Editing a small protein binder for a Lachnospiraceae DUF3502 protein

The target is a DUF3502 domain-containing protein from Lachnospiraceae.

Target sequence: MINMPPPVDTLVPGLAFEGEDAKIVTEGTLTIGGYVSQAQVQFIDGNLDIEKDWDAYIQKLKDMGVEEYIAAYQRGYDAYMAAAEAAGN

Starting binder: SVTLEDLVKEQKKRFERAVKLAKKIKKEKDPKIRKFLIRELKAEMSYNFPYFILELKEKRRKS

The two are predicted to dock like this:
């Protein structure tokens, strides 16, 4: 991925997710990620207005399960960091 | 922990900057400056929720 966004010090693609979190992340990356990309273009094009349409945008994210997605990603990050610290990395 | 509120607050700022950049690009007549602004717009558009989550987790880990 040559044009990856600027990360904080490390990008950790492929964080390991356990159980239901793996499904939440896989499905959410497709659906929520796609929606965010489409919405961003619409705001830039002026088809959506940040002042008028932001609340509806947020509600749509919630309807798609974004809060569960965020929680699952954080569990994966926290587990990765805990494992890295235990291994002395 | 990182919440939806944390992420959409930051995302809103990035979307606001992207909208401003798009307006500047439309008005800018100098091709060197326009090219620079287009690069800046692309940078504002390149983040997504996983990157925002990781960015905030890392900042809070180091603070």
């Amino acid at each position: 991925m040559i044009n990856m966004p600027p990360p904080v010090d490390t990008l950790v693609p492929g964080l390991a997710f356990e159980g239901e979190d793996a499904k939440i992340v896989t499905e959410g990356t497709l659906t929520i990620g796609g929606y965010v990309s489409q919405a961003q273009v619409q705001f830039i094009d002026g088809n959506l207005d940040i002042e008028k349409d932001w609340d509806a945008y947020i509600q749509k994210l919630k309807d798609m399960g974004v809060e569960e997605y965020i929680a699952a990603y954080q569990r994966g990050y926290d587990a990765y960091m805990a494992a890295a610290e235990a291994a002395g990395n | 922990s990182v919440t939806l509120e944390d992420l959409v607050k930051e995302q809103k700022k990035r979307f606001e900057r992207a909208v401003k950049l798009a307006k500047k690009i439309k008005k800018e007549k100098d091709p060197k400056i326009r090219k620079f602004l287009i690069r800046e717009l692309k940078a504002e558009m390149s983040y997504n929720f996983p990157y925002f989550i990781l960015e905030l987790k890392e900042k809070r880990r180091k603070s």

All structures and binding effects here are model predictions, so experiments might show something different.

Would V8→L/Q11→F/E58→A hurt how the starting binder sticks to the target?

Result: Yes, it is predicted to hurt badly. Binder Q11, in helix 1, lies against target W54 and Y57 and hydrogen-bonds to Y57, whereas phenylalanine meets target V36 instead. Binder A58 gives up a hydrogen bond to target Y77, and L8 adds contact with target W54. The lost hydrogen bonds are a plausible cause, though the edits cannot be judged separately. The parent, meaning the best design so far, remains the starting binder.

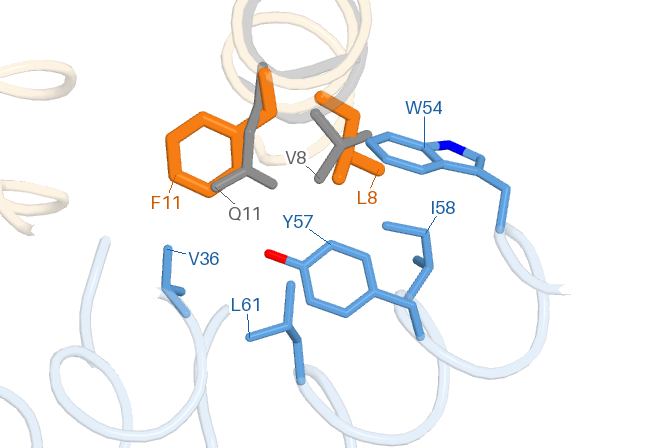
Q11→F/V8→L near target V36, W54, Y57 and I58, with old side chains gray, new ones orange and target residues blue. Dashes in these pictures mark polar contacts in a single prediction; the text counts only contacts that most of the models share.

Would the E44→N variant hurt the binder's grip on the target?

Result: No, predicted binding holds about steady. Binder position 44, in helix 2, only grazes target Q40 as either glutamate or asparagine, so its negative charge seems to matter little. The edit is not kept.

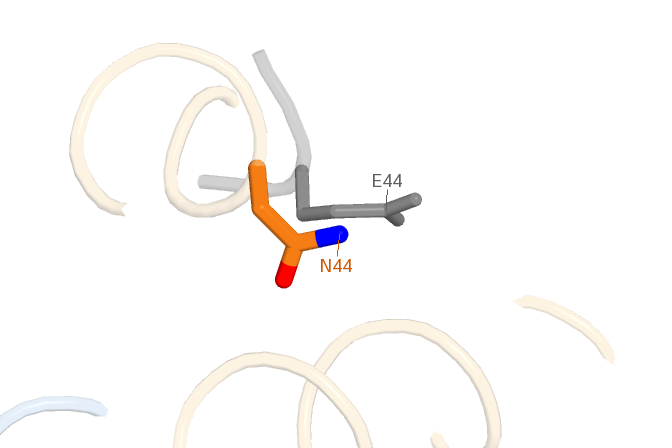
E44→N, with no target residue close enough to be drawn.

Is E55→W a favourable change for binding the target?

Result: It is predicted to be neutral. Binder E55, in helix 3, has no lasting contact with the target. Tryptophan reaches target N3, but a large ring against this small polar residue apparently adds little, and the parent stays.

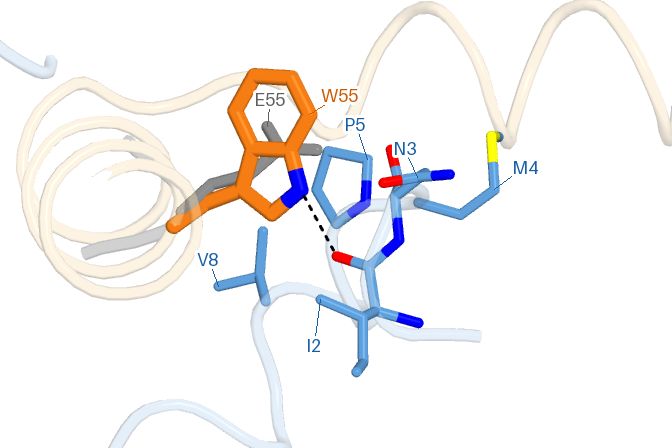
E55→W near target I2, N3, M4 and P5.

If the Q11→Y/Y47→L/K62→N variant were made, would it lose grip on the target?

Result: Yes, its grip is expected to loosen greatly. Binder Y11 keeps glutamine's contacts with target W54 and Y57, including the hydrogen bond, and adds target V36. Binder positions 47 and 62 have no stable partner on the target before or after. These contacts do not explain the loss; the ring may fit poorly, or the other edits may disturb the binder's fold. The parent is unchanged.

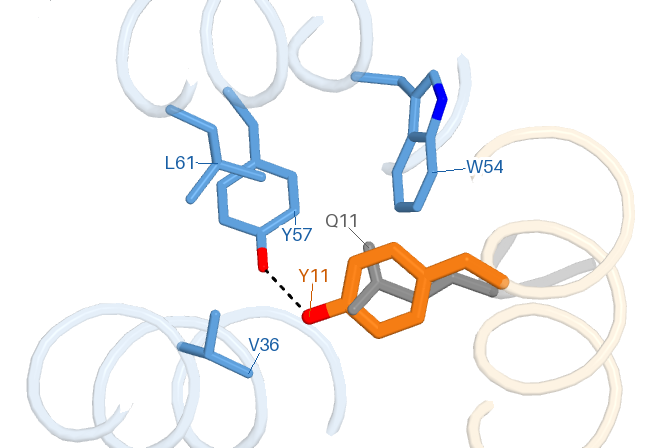
Q11→Y among target V36, W54, Y57 and L61.

Does E16→D/I53→K/E58→F sacrifice binding strength?

Result: Yes, predicted strength falls. Binder I53 rests on target I70 and Y73, a largely nonpolar surface that the charged lysine leaves. The shorter binder D16 only brushes target I50. Binder F58 spreads over target Y73, Q74 and Y77, but the whole binder shifts, and its P50 and L54 lose their packing against those tyrosines. Putting a charge at a nonpolar contact is one likely cause. The variant is dropped.

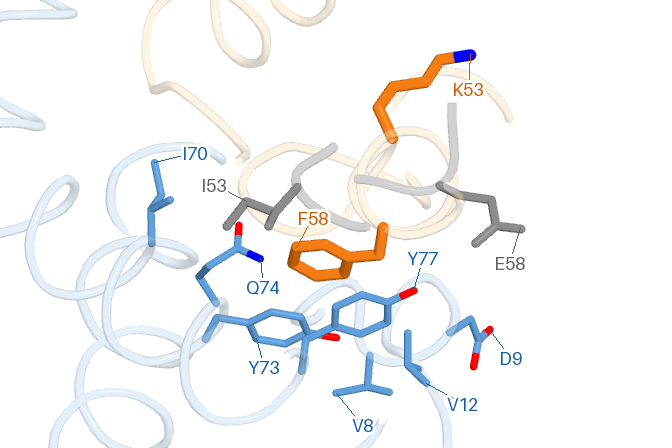
E58→F/I53→K near target I70, Y73, Q74 and Y77.

Would K57→M hurt how this binder sticks to the target?

Result: No, it is predicted to help. Binder K57, in helix 3, lies along target Q74 and Y77 and forms a salt bridge with target D78. Methionine gives up the bridge, keeps the packing and also reaches target Y73. A flexible, nonpolar side chain probably suits these tyrosines well enough to outweigh the charge pair, since salt bridges often add little in water. This variant becomes the parent.

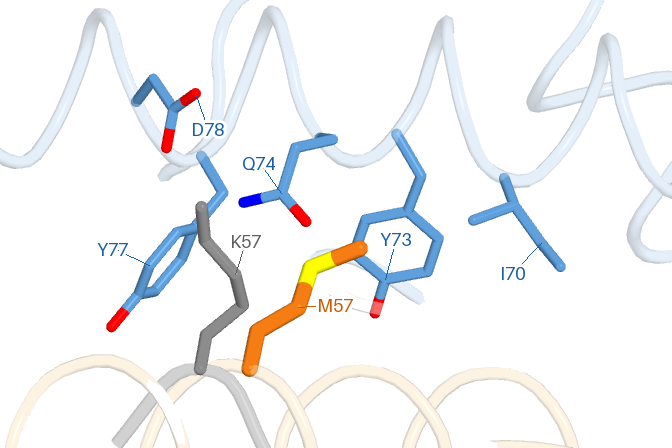
K57→M near target Y73, Q74, Y77 and D78.

Would the E16→P variant hurt the binder's grip on the target?

Result: Yes, it weakens predicted binding sharply. Both residues touch target I50, and proline even removes a negative charge close to target E51. The likelier trouble is the backbone: binder position 16 is in helix 1, where proline cannot donate the usual helical hydrogen bond and may distort the helix. The parent keeps E16.

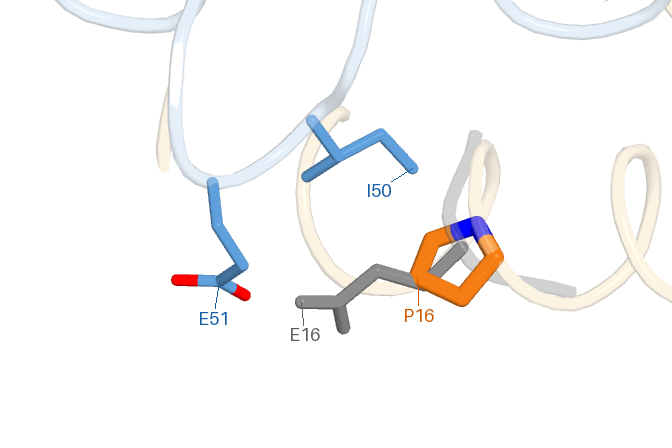
E16→P beside target I50 and E51.

Is M45→I a favourable change for binding the target?

Result: It is computed to be neither favourable nor harmful. In binder helix 2, M45 touches target I44, while isoleucine touches target Q40 instead. This looks like an even trade between nonpolar side chains of similar size, and M45 stays.

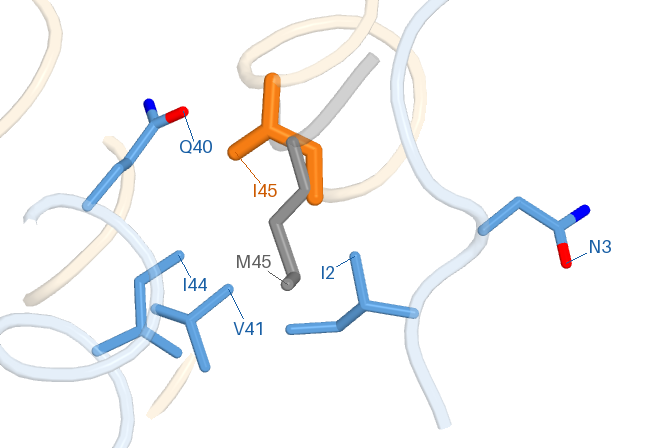
M45→I near target Q40, V41 and I44.

If the F15→S variant were made, would it lose grip on the target?

Result: Yes, its modelled grip loosens. The ring of binder F15, in helix 1, nestles among target Q40, F43, W54 and Y57, and serine retains only W54. A small polar group probably cannot fill this aromatic site or shield it from water. The parent keeps F15.

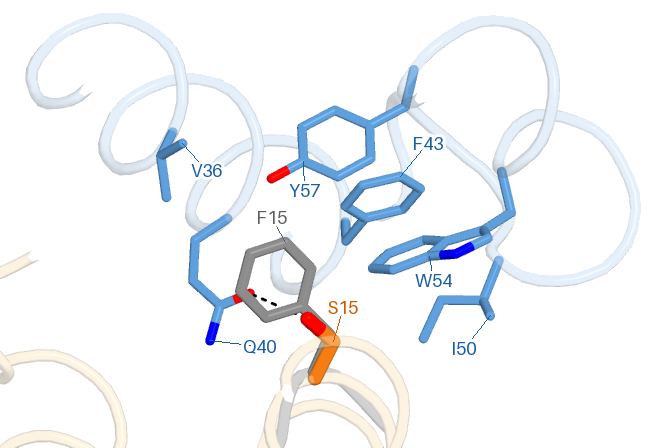
F15→S among target Q40, F43, W54 and Y57.

Does L7→I sacrifice binding strength?

Result: No, predicted strength is roughly preserved. Either side chain at binder position 7, in helix 1, leans on target I70, while contacts elsewhere come and go. The site seems to tolerate different branching when size and nonpolar character stay the same. The edit is not carried forward.

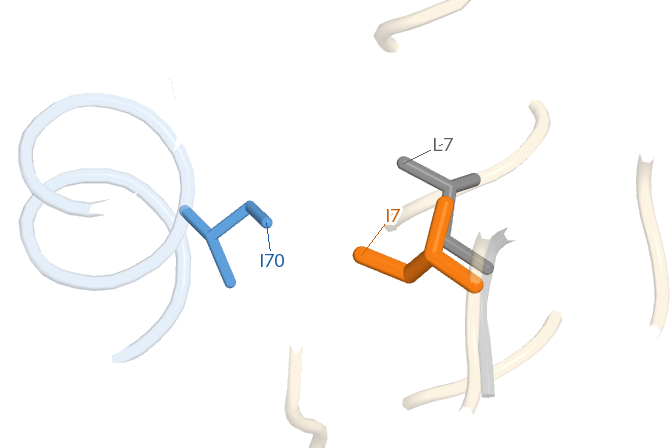
L7→I beside target I70.

Would A22→L/M57→W/E58→Y hurt how this binder sticks to the target?

Result: Yes, it is predicted to hurt a great deal. Binder L22 gains packing against target I44, and W57 keeps methionine's partners while adding a hydrogen bond to target Q74. However, binder Y58 loses glutamate's packing and hydrogen bond with target Y77, and binder V2 loses its backbone hydrogen bond to target Q74. Those losses, or crowding by the large rings, may outweigh the gains. None of the edits is kept.

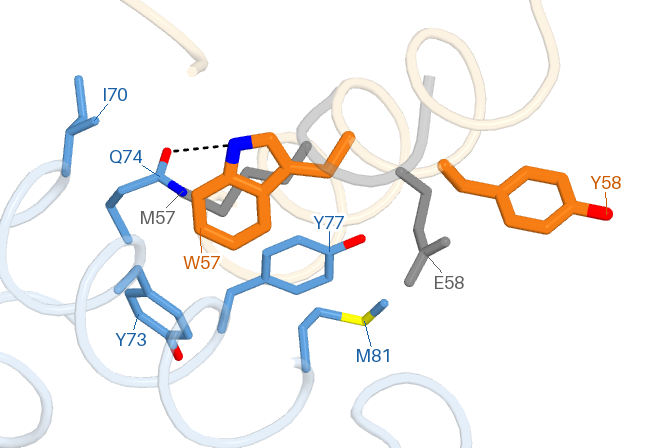
M57→W/E58→Y near target Y73, Q74, Y77 and M81.

Would the L7→Y/V8→F/L41→D variant hurt the binder's grip on the target?

Result: Yes, binding is expected to be much weaker. Binder Y7 extends from target I70 to V66, and binder F8 from target I58 to L61, K62 and V66. Meanwhile binder L4 loses target V66 and I70, which suggests that the rings displace a well-seated neighbour. Binder D41 also gives up a faint contact with target I44 and replaces a nonpolar group with a charge. The parent stands.

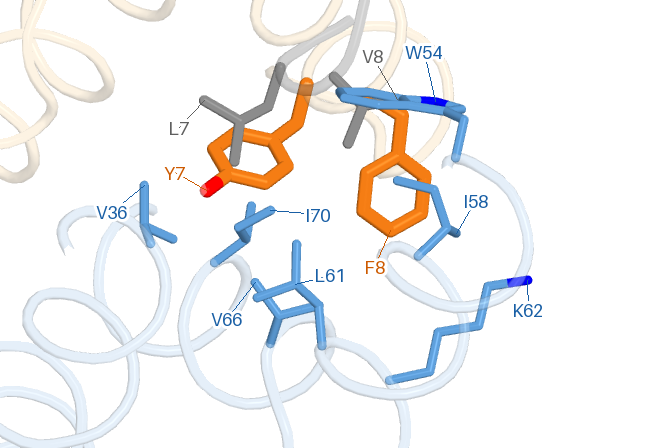
V8→F/L7→Y near target I58, L61, K62, V66 and I70.

Is Y51→A/I53→V/L54→F a favourable change for binding the target?

Result: Yes, it is predicted to be favourable. In helix 3, binder L54 touches only target Y77, whereas phenylalanine also reaches target V12, L15 and Y73. Binder V53 keeps target Y73 but lets go of Y69, and position 51 hardly meets the target either way. The ring's wider coverage of a nonpolar patch is the likeliest benefit, although its smaller neighbours may help it settle. All three edits pass into the new parent.

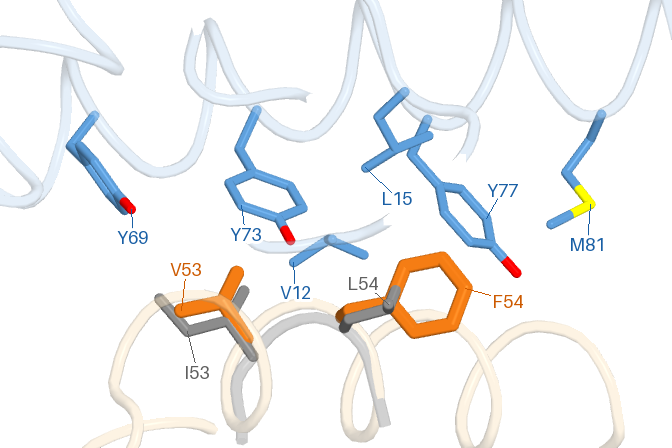
L54→F/I53→V near target V12, L15, Y69, Y73 and Y77.

If the A18→G/V19→I/Y47→M variant were made, would it lose grip on the target?

Result: No, its predicted grip tightens. Binder V19 touches target F43, and the longer isoleucine adds target I44 and I50. Binder G18 draws away from target I44, and M47, in a loop, leaves target V36, but binder L41 and M45 gain packing around target Q40, V41 and I44. A closer fit around target I44 may explain the gain, though no edit can take sole credit. This variant becomes the parent.

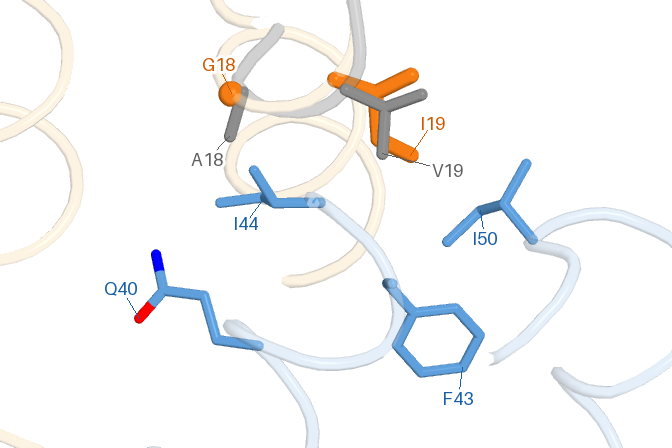
V19→I/A18→G near target Q40, F43, I44 and I50.

Does V2→T sacrifice binding strength?

Result: No, computed strength stays about the same. In the binder's opening loop, threonine keeps valine's backbone hydrogen bond to target Q74, adds a side-chain hydrogen bond to it and touches target I70. The new bond may merely replace bonds to water. The parent keeps V2.

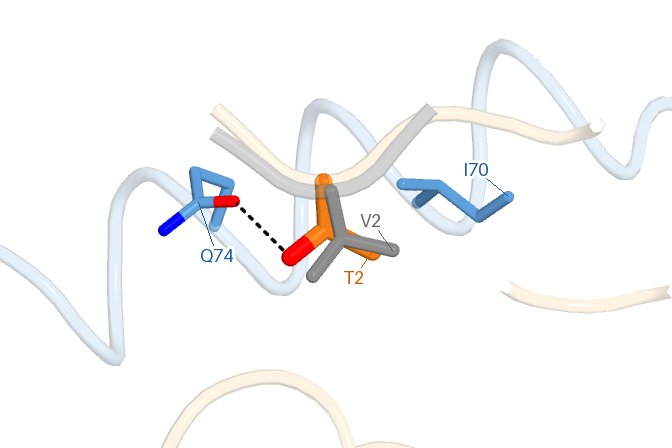
V2→T beside target I70 and Q74.

Would L7→N/P50→A/F54→L hurt how this binder sticks to the target?

Result: Yes, it is predicted to hurt. The polar binder N7 nearly loses target I70. Binder A50 keeps the backbone hydrogen bond to target Y73 but leaves T29, and binder L54 holds target V12 and Y77 but no longer covers L15, Y73 or M81. Each edit thins the packing, so each may contribute. The variant is set aside.

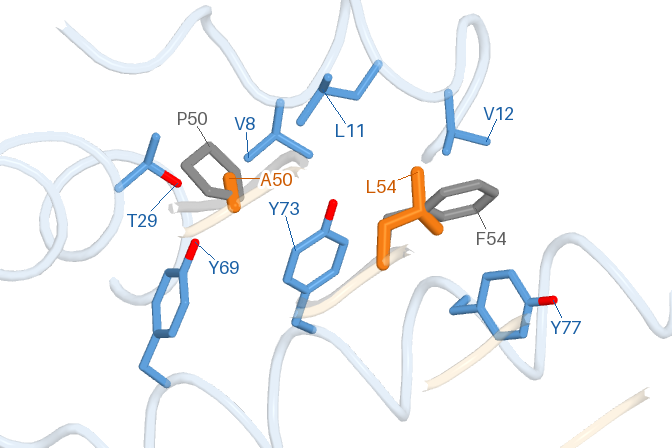
F54→L/P50→A near target V12, T29, Y73 and Y77.

Would the L41→A/S46→N/F49→L variant hurt the binder's grip on the target?

Result: Yes, it weakens modelled binding. Binder A41 no longer reaches target I44, and binder L49 keeps target I32, G33 and Y69 but loses V36. Binder Q11 also loses packing against target Y57, while position 46 stays off the interface. The smaller side chains at 41 and 49 probably leave nonpolar surface uncovered. The parent is retained.

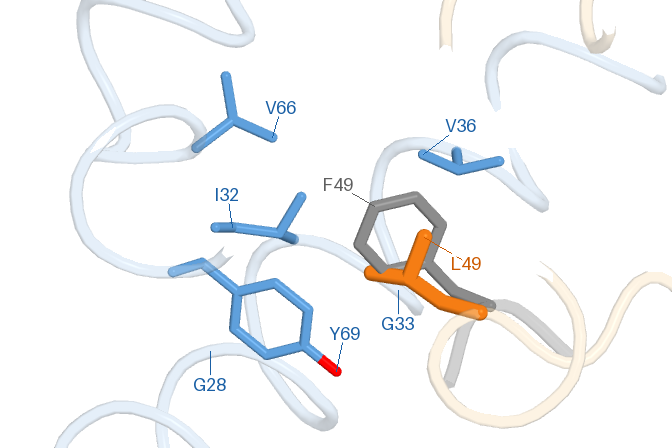
F49→L among target I32, G33, V36 and Y69.

Is K12→W/I19→L/R61→L a favourable change for binding the target?

Result: No, it is predicted to be unfavourable. Binder W12 keeps target I50 and W54 and adds E51, but binder L19 loses target F43. Binder R61 hydrogen-bonds to target Y77 and lies against it and M81, both of which leucine only skims. These losses plausibly outweigh what tryptophan adds, and the edits are not kept.

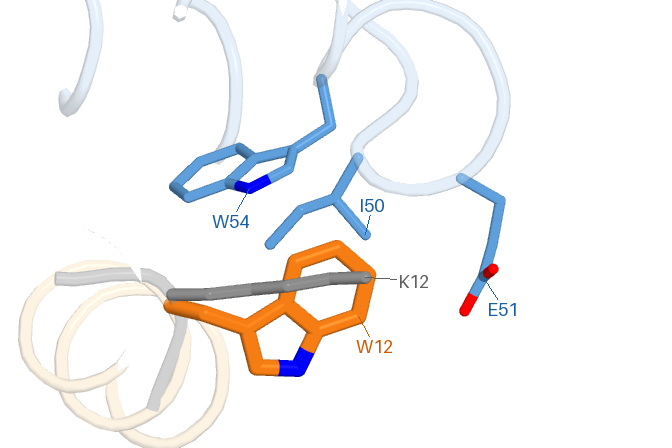
K12→W near target I50, E51 and W54.

The best design overall is the last parent, which carries A18→G/V19→I/Y47→M/Y51→A/I53→V/L54→F/K57→M and is predicted to bind far better than the starting binder, with a confidently modelled interface.

Final binder: SVTLEDLVKEQKKRFERGIKLAKKIKKEKDPKIRKFLIRELKAEMSMNFPAFVFELMEKRRKS

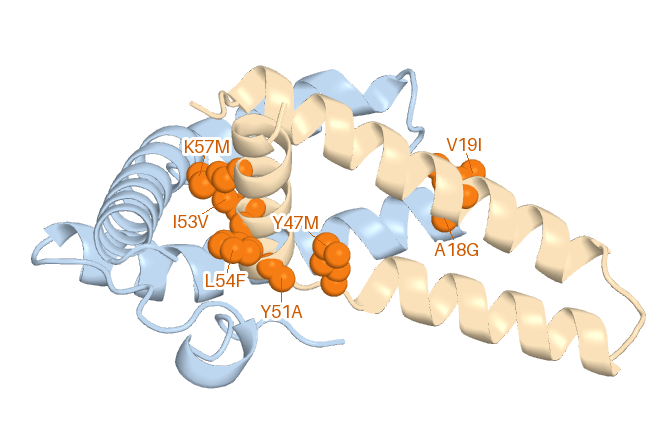
The whole final complex, with the target pale blue, the binder pale orange and side chains that differ from the start shown as orange spheres.

The predictions favour well-fitted nonpolar side chains around two aromatic patches on this target. At the patch formed by target F43, W54 and Y57, they favour a ring at binder position 15, as F15→S shows on its own. Nearby, binder I19, L41 and M45 cover target I44, and isoleucine is tolerated at 45. At target Y73 and Y77, they favour methionine over lysine at binder position 57, also tested alone, and probably phenylalanine at 54. Binder L4 and a medium-sized nonpolar residue at 7 cover target I70, while binder F49 covers target I32, V36 and Y69.

The predictions also favour keeping the hydrogen bonds from binder Q11 to target Y57 and from binder E58 and R61 to target Y77, although that evidence comes from combined edits. They argue against proline at binder position 16 and serine at 15. Less certainly, they argue against rings at 7, 8, 11 and 58, a charge at 53, and smaller side chains at 41, 49 and 54. Added bulk appears useful where it reaches uncovered nonpolar surface without displacing its neighbours.